# A helical minibinder on arsenate reductase

The surface of arsenate reductase covered by this binder consisted of short helical stretches and the loops between them, with acidic and polar side chains set among nonpolar ones. The binder, 72 residues long, lay across it with its second and third helices and their connecting loop. All structures and effects on binding described here were computed with a model, not measured.

Target sequence: MIKFYFHTNNPAKRRAEKWLTKHGLDFQSRNLNKDPLTRDEVLQLLELSPDGTETLVSERSKATKELYAKHPAPTMNQLIDAIQETPQILKSPLIVSGHKMLTGFNADKMGVLVPHQQRRLELSQLLGKLNGRGSSQAMQLAYN

Starting binder: SEESEEEEEEELERRWEREIKRLIEKKRGLGPRALFRVLLEYVVRNDEKGRVKGFKVAARAYREFVEARRRQ

Modelled complex:
């Protein structure tokens, strides 16, 4: 099951939703302003962020700047508490499937969210269309 | 002073990195994800050293360990 976390209806969130729907992928959408993350859920997201916090935290957001103004060298507990209270600290959307997480929308990377069998089927169909050459519509569908 | 504070932070970071590497070696039998969860929990429990910057150091040490193990 794909988990789709967001706090802002930005272009990346809308494109990611359209991409998932276009590919027939079910996802659980969660508005973090209405349904804040639990501490364990924040820890689970941090486990998926092997670069430390850089994958997960929006360093340019007002909320993140305010956190660092209050705590110039925050503890992990201070960060976790802040994320629960002010989800705007996080990048949006955050899209989780199993042990994989994407932030924002990147068409080149979205394929990692597709289950193995479905990904192989879609790749085989794409390769069949490309071998046909001259099918720009097929190319657009594959990347839209 | 800013110079003195920066030198103390760098020294703390080096000590922290050594501590993380020792923990990684102690727990090297764990699978990669289980190991990373152990590191995360260790960082969270160490409020004095468990700063966001300290988690970045731990994550880097983890990635280096996983990368080196994959090549062997």
């Amino acid at each position: 099951m794909i988990k789709f976390y967001f706090h802002t209806n930005n272009p990346a969130k809308r494109r990611a939703e359209k991409w998932l729907t276009k590919h027939g992928l079910d996802f659980q959408s969660r508005n973090l302003n209405k349904d804040p993350l639990t501490r364990d859920e924040v820890l689970q997201l941090l486990e998926l962020s092997p670069d430390g916090t850089e994958t997960l935290v929006s360093e340019r957001s007002k909320a993140t700047k305010e956190l660092y103004a209050k705590h110039p060298a925050p503890t992990m507990n201070q960060l976790i508490d802040a994320i629960q209270e002010t989800p705007q600290i996080l990048k949006s959307p955050l899209i989780v499937s199993g042990h994989k997480m994407l932030t924002g929308f990147n068409a080149d990377k979205m394929g990692v969210l597709v289950p193995h069998q479905q990904r192989r089927l879609e790749l085989s169909q794409l390769l069949g269309k490309l071998n046909g050459r001259g099918s720009s519509q097929a190319m657009q569908l594959a990347y839209n | 002073s800013e110079e003195s504070e920066e030198e103390e932070e760098e020294e703390l970071e080096r000590r922290w990195e050594r501590e993380i590497k020792r923990l990684i070696e102690k727990k090297r039998g764990l699978g990669p994800r289980a190991l990373f969860r152990v590191l995360l929990e260790y960082v969270v429990r160490n409020d004095e050293k468990g700063r966001v910057k300290g988690f970045k150091v731990a994550a880097r040490a983890y990635r280096e360990f996983v990368e080196a193990r994959r090549r062997q």

Each design was made from, and compared with, the best one so far, called the parent sequence. Changed residues always belong to the binder, and the partners they touch belong to the target.

## 1. Positions 40 and 50

Leucine 40, which lay against the target's Leu43, Leu46 and Glu47, was changed to asparagine, and glycine 50, hydrogen-bonded backbone to backbone with Met76, to glutamate. Were the binder to take on both, the predicted result would be a large loss of binding. No reliable complex emerged. A polar amide probably suited the target's leucines poorly, and a side chain at 50 may have strained the loop.

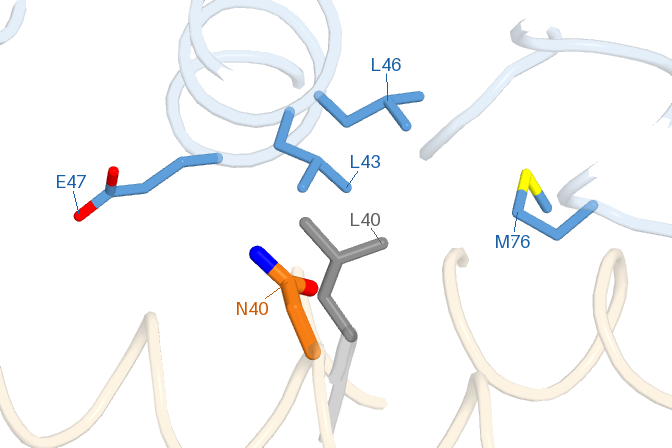
Leucine 40 to asparagine near the target's Leu43, Leu46 and Glu47, with the old side chain gray, the new one orange and target residues blue. Dashes in these pictures mark polar contacts in a single prediction; the discussion ignores those that don't recur across predictions.

## 2. Positions 50 and 59

Glycine 50, with its backbone bond to Met76, became aspartate, and alanine 59, resting on Asp51, became valine. The expectation from the model was much weaker binding. The binder's placement was uncertain. Both changes added bulk close to the target, and either could have crowded it.

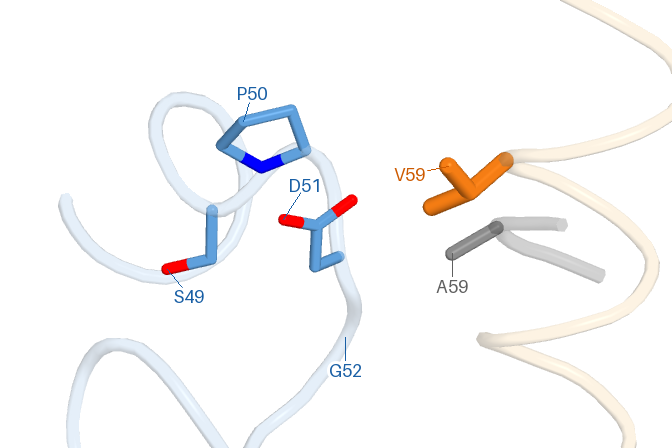
Alanine 59 to valine, with the target's Ser49, Pro50, Asp51 and Gly52.

## 3. Positions 48 and 51

This design changed glutamate 48, a loop residue with no lasting contact, to leucine, and arginine 51, which leaned on Ala73 and Pro74, to glycine. Modelling placed it above the parent sequence, and both changes were carried forward.

Leu48 only grazed Thr75, but Gly51 formed a backbone hydrogen bond with Pro74. The binder's Gly50 switched its backbone bond from Met76 to Ala73, Lys49 settled against Ala73, and Phe55 reached Leu46, while Val52 left Thr53. Removing the arginine plausibly let the two main chains fit more closely, although neither change was tested alone.

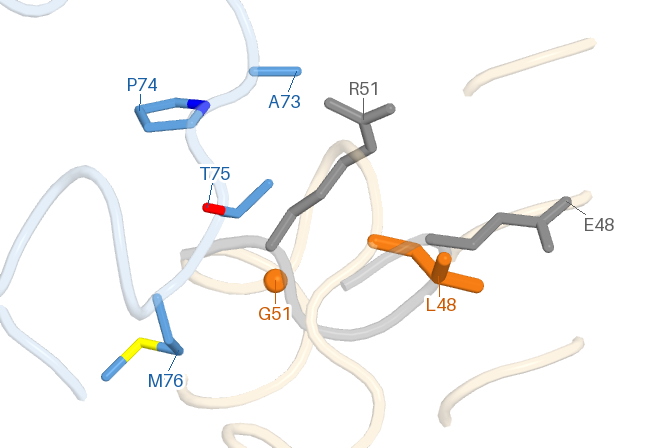
Arginine 51 to glycine and glutamate 48 to leucine, with the target's Ala73, Pro74, Thr75 and Met76.

## 4. Positions 52 and 55

Valine 52, which touched Pro74, Met76 and Leu79, was changed to glycine, and phenylalanine 55, which covered Leu46, Gly52 and Met76, to glutamine. Together they were predicted to cause a large loss of binding. Gly52 of the binder kept only faint contacts and lost the backbone bond to Pro74. Gln55 hydrogen-bonded to the backbone of Leu46, Ser49 and Thr53, apparently a poor exchange for buried nonpolar surface.

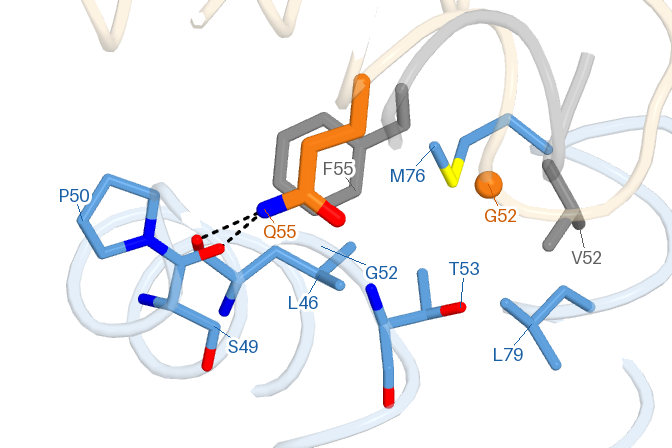
Phenylalanine 55 to glutamine and valine 52 to glycine, with the target's Leu46, Ser49, Thr53, Met76 and Leu79.

## 5. Positions 40 and 47

Leucine 40, against Leu46 and Glu47, became aspartate, and aspartate 47, hydrogen-bonded to Thr75 and Asn77, became glutamate. Binding was expected to weaken greatly. The model found no convincing arrangement. Asp40 would have put a negative charge beside the target's Glu47, and the longer acid at 47 may have overshot its partners.

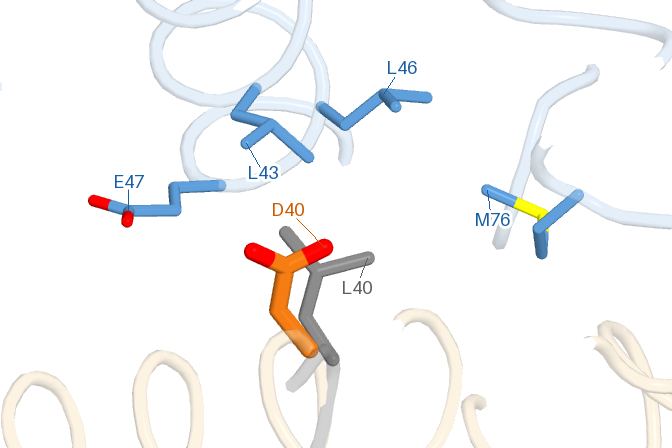
Leucine 40 to aspartate, laid onto the earlier design's pose, with the target's Leu43, Leu46 and Glu47.

## 6. Positions 36 and 49

Phenylalanine 36, lying on Glu47, was changed to leucine, and lysine 49, lying on Ala73, to tyrosine. The computed ranking put this design far below the parent sequence. Leu36 still touched Glu47, but Tyr49 found no stable partner, and the binder's Asp47 lost both hydrogen bonds. A disturbed loop was one likely contributor.

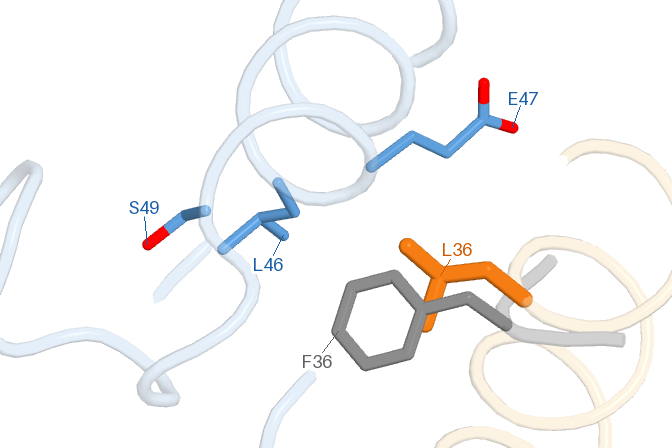
Phenylalanine 36 to leucine, with the target's Leu46, Glu47 and Ser49.

## 7. Positions 33 and 36

Arginine 33, against His99, became glutamine, and phenylalanine 36, against Glu47, became arginine. With both in place, the predicted result was a loss of binding. Gln33 merely brushed Glu47 and His99, and Arg36 lay on Pro50 instead of pairing with Glu47. Looser packing at this edge probably outweighed small gains at Thr53 and Glu54.

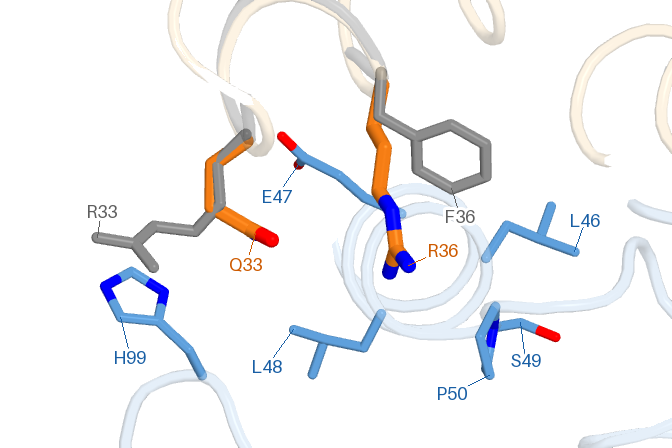
Phenylalanine 36 to arginine and arginine 33 to glutamine, with the target's Glu47, Pro50 and His99.

## 8. Positions 47 and 63

Aspartate 47, the partner of Thr75 and Asn77, was changed to valine. Arginine 63, which bonded to the Pro50 backbone and formed a salt bridge with Asp51, was changed to glutamine. The model suggested much weaker binding and gave no dependable complex. Valine's side chain cannot hydrogen-bond and glutamine has no charge, so two polar anchors were presumably compromised at once.

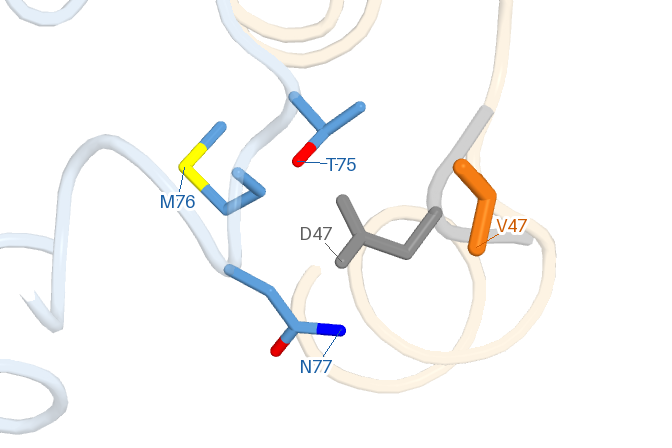
Aspartate 47 to valine, with the target's Thr75, Met76 and Asn77.

## 9. Positions 33 and 51

Arginine 33, on His99, became glutamine, and glycine 51, backbone-bonded to Pro74, became leucine. In the calculation, this design fell far below the parent sequence. Its position on the target was unresolved. Gln33 had appeared in a milder loss in design 7, which cast suspicion on leucine crowding the target's loop.

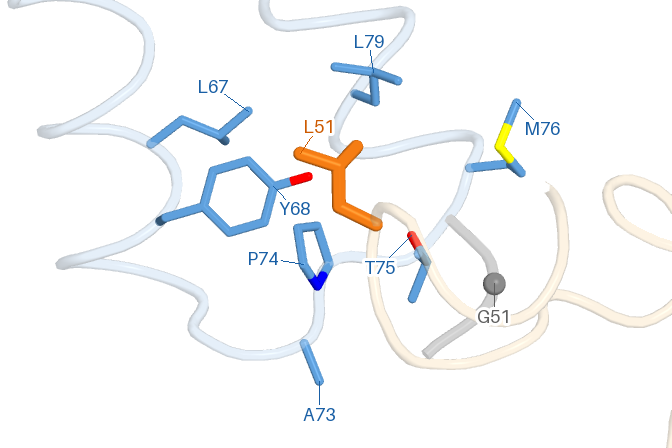
Glycine 51 to leucine, laid onto the earlier design's pose, with the target's Tyr68, Ala73, Pro74 and Thr75.

## 10. Positions 47 and 55

Aspartate 47, bonded to Thr75 and Asn77, was changed to alanine, and phenylalanine 55, over Leu46, Gly52 and Met76, to asparagine. The predicted consequence was a large loss of binding. No trustworthy structure resulted, perhaps because the loop's carboxylate and a large nonpolar ring disappeared together.

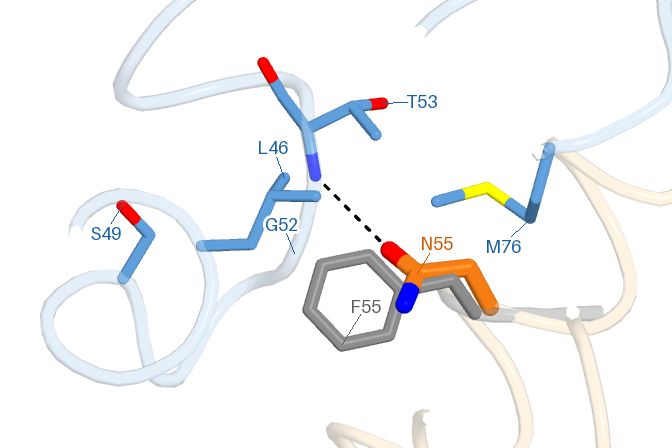
Phenylalanine 55 to asparagine, with the target's Leu46, Gly52, Thr53 and Met76.

## 11. Positions 40 and 63

Leucine 40, on Leu46 and Glu47, became tyrosine, and arginine 63, which held Pro50 and Asp51, became asparagine. The pair was expected to weaken binding sharply. Tyr40 kept leucine's partners and hydrogen-bonded to the Leu43 backbone, but the binder's Arg37 lost its packing against Glu47. Asn63 hardly reached the target, so the missing salt bridge and hydrogen bond likely contributed.

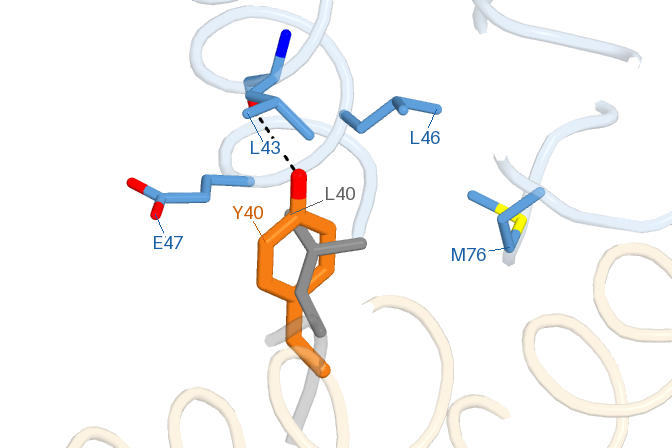
Leucine 40 to tyrosine, with the target's Leu43, Leu46 and Glu47.

## 12. Positions 36 and 52

Phenylalanine 36, on Glu47, was changed to leucine, and valine 52, nestled among Pro74, Met76 and Leu79, to lysine. Modelling ranked the design well below the parent sequence, by a large margin. Leu36 retained its contact. Lys52 turned toward Thr53, hydrogen-bonded to Tyr68 and formed a salt bridge with Glu59, which seemingly did not repay the loss of valine's packing and backbone bond.

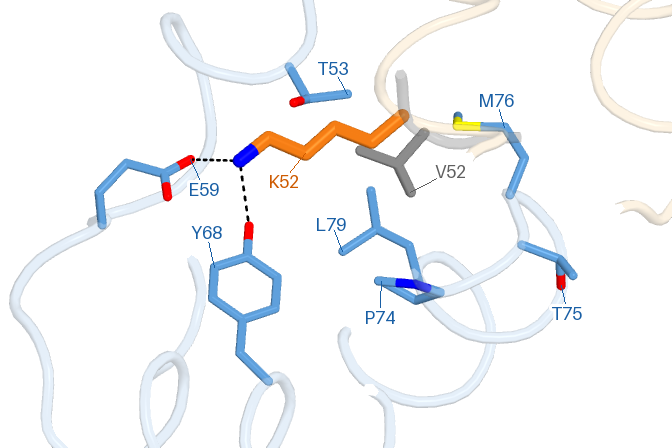
Valine 52 to lysine, with the target's Thr53, Glu59, Tyr68, Pro74, Met76 and Leu79.

## 13. Positions 52 and 55

Valine 52, among Pro74, Met76 and Leu79, became glutamate, and phenylalanine 55, spanning Leu46, Gly52 and Met76, became leucine. Were both adopted, the computed result would be a large loss of binding. Glu52 hydrogen-bonded to Thr53 and Tyr68, and Leu55 touched only Met76. Either charge at 52 thus seemed to draw the side chain out of the nonpolar pocket.

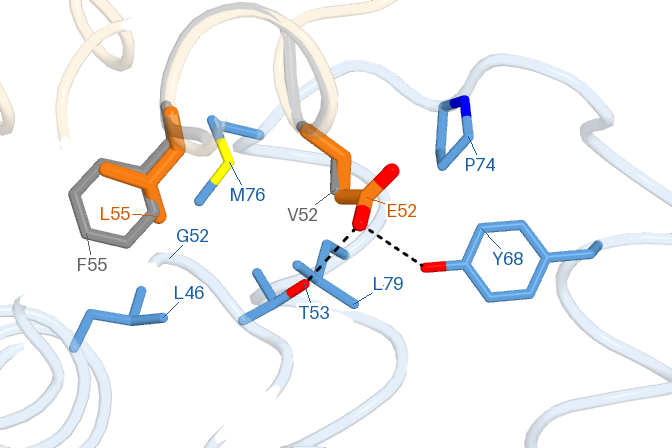
Valine 52 to glutamate and phenylalanine 55 to leucine, with the target's Leu46, Thr53, Tyr68, Met76 and Leu79.

## 14. Positions 55 and 59

Phenylalanine 55, across Leu46, Gly52 and Met76, was changed to methionine, and alanine 59, on Asp51, to phenylalanine. Much weaker binding was forecast by the model. Met55 reached only Met76, suggesting that being nonpolar was not enough there. Phe59 lay on Pro50 and Asp51 and may have displaced the binder's Arg63, which lost its bond to the Pro50 backbone.

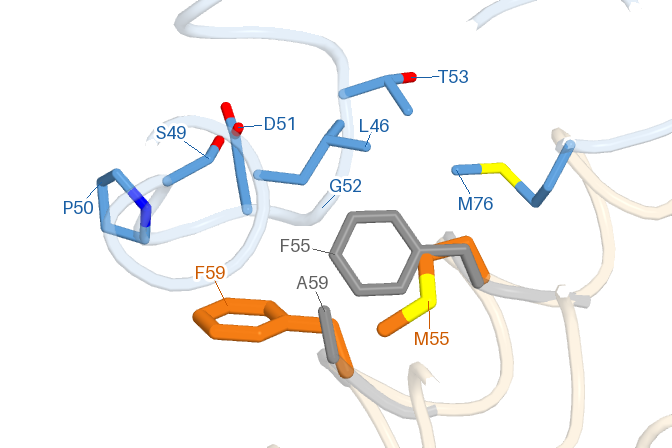
Phenylalanine 55 to methionine and alanine 59 to phenylalanine, with the target's Leu46, Pro50, Asp51 and Met76.

## 15. Positions 48 and 51

Leucine 48, in glancing contact with Thr75, became glutamine, and glycine 51, bonded to the Pro74 backbone, became leucine. The prediction placed this design far below the parent sequence. As in design 9, no credible complex formed, reinforcing the inference that leucine at 51 obstructed the close approach of the backbones.

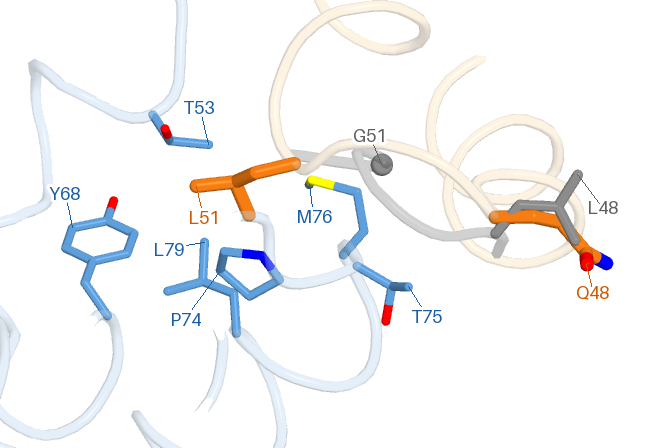
Glycine 51 to leucine and leucine 48 to glutamine, with the target's Tyr68, Pro74, Thr75 and Met76.

## 16. Positions 37 and 62

Arginine 37, which lay against Glu47 and formed a salt bridge with it, was changed to lysine, and tyrosine 62, without a regular partner, to tryptophan. The predicted result was an improvement in binding, and both changes entered the parent sequence. Lys37 stayed against Glu47 without the salt bridge, and Trp62 just skimmed Pro50. These contacts did not explain the gain.

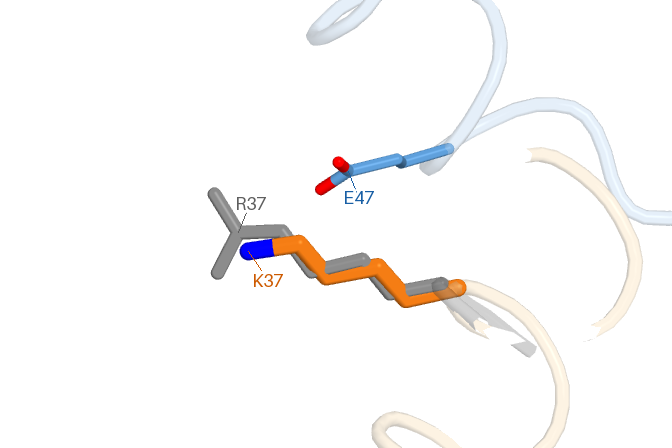
Arginine 37 to lysine, with the target's Glu47.

## 17. Positions 49 and 55

Lysine 49, on Ala73, became isoleucine, and phenylalanine 55, now touching Leu46, Gly52, Thr53 and Met76, became asparagine. Binding was expected to weaken greatly. The binder had no well-defined placement, as with Asn55 in design 10. A small amide probably could not fill the ring's space, though Ile49 may have shared the blame.

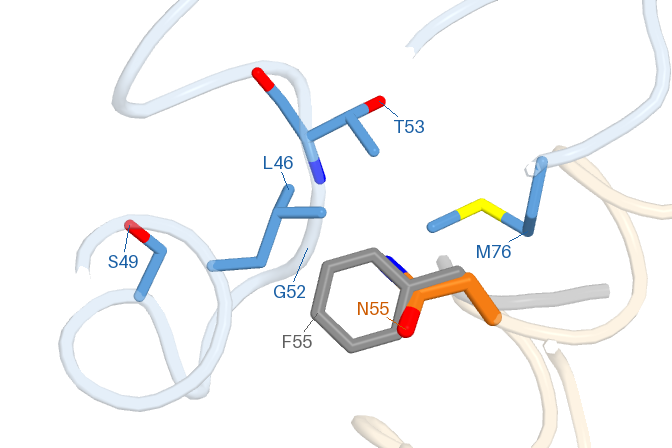
Phenylalanine 55 to asparagine, with the target's Leu46, Gly52, Thr53 and Met76.

## 18. Positions 36 and 55

Phenylalanine 36, now over Glu47, Ser49 and Pro50, was changed to leucine, and phenylalanine 55, over Leu46, Gly52, Thr53 and Met76, to tyrosine. Modelling put the design below the parent sequence. Leu36 touched only Glu47. Tyr55 kept most of the ring's contacts and hydrogen-bonded to the Leu46 backbone. Retaining an aromatic ring may be why this loss was milder than with other changes at 55.

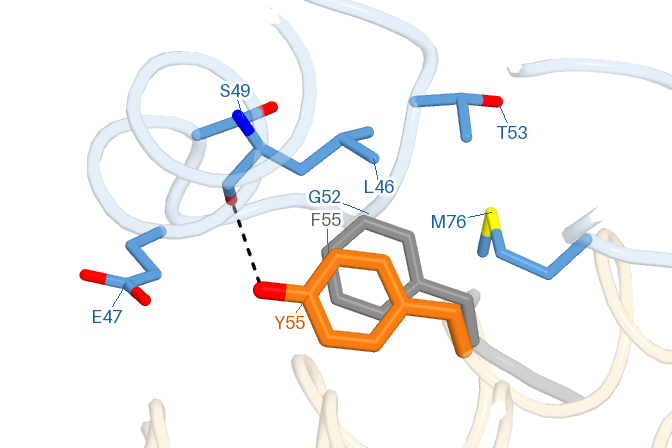
Phenylalanine 55 to tyrosine, with the target's Leu46, Gly52, Thr53 and Met76.

## What the target wants from a binder

Design 16 was the best overall, with a confidently modelled interface and a predicted ranking far above the start. It carried Lys37, Leu48, Gly51 and Trp62.

Final binder: SEESEEEEEEELERRWEREIKRLIEKKRGLGPRALFKVLLEYVVRNDLKGGVKGFKVAARAWREFVEARRRQ

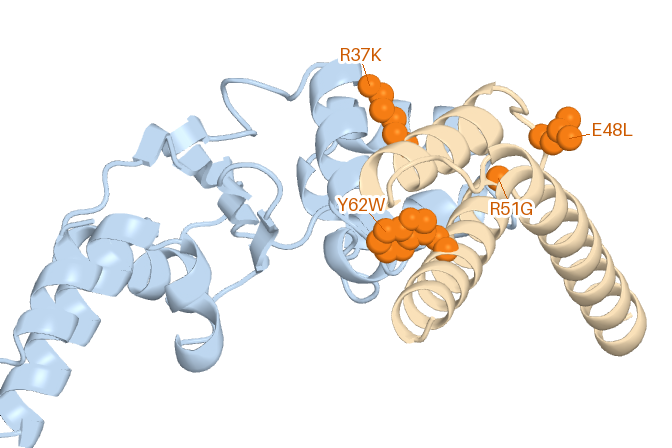
The whole final complex, with the target pale blue, the binder pale orange and side chains that differ from the start as orange spheres.

Because changes came in pairs, preferences at single positions remain inferences. The predictions favored a nonpolar core in the binder: compact Val52 among the target's Pro74, Met76 and Leu79, aromatic Phe55 between Leu46 and Met76, and Leu40 against Leu46, with Phe36 alongside over Glu47 to Pro50.

Around that core, they favored glycines at binder positions 50 and 51, whose backbones bonded to Ala73 and Pro74, and a small residue at 59. Two charged side chains appeared to serve as anchors: the binder's short Asp47 at Thr75 and Asn77, and its long Arg63 at Pro50 and Asp51.

The predictions argued against charge at 40 or 52, nonaromatic residues at 55, added bulk at 50, 51 or 59, and replacement of either anchor. No design that traded nonpolar packing for new side-chain hydrogen bonds was predicted to bind better.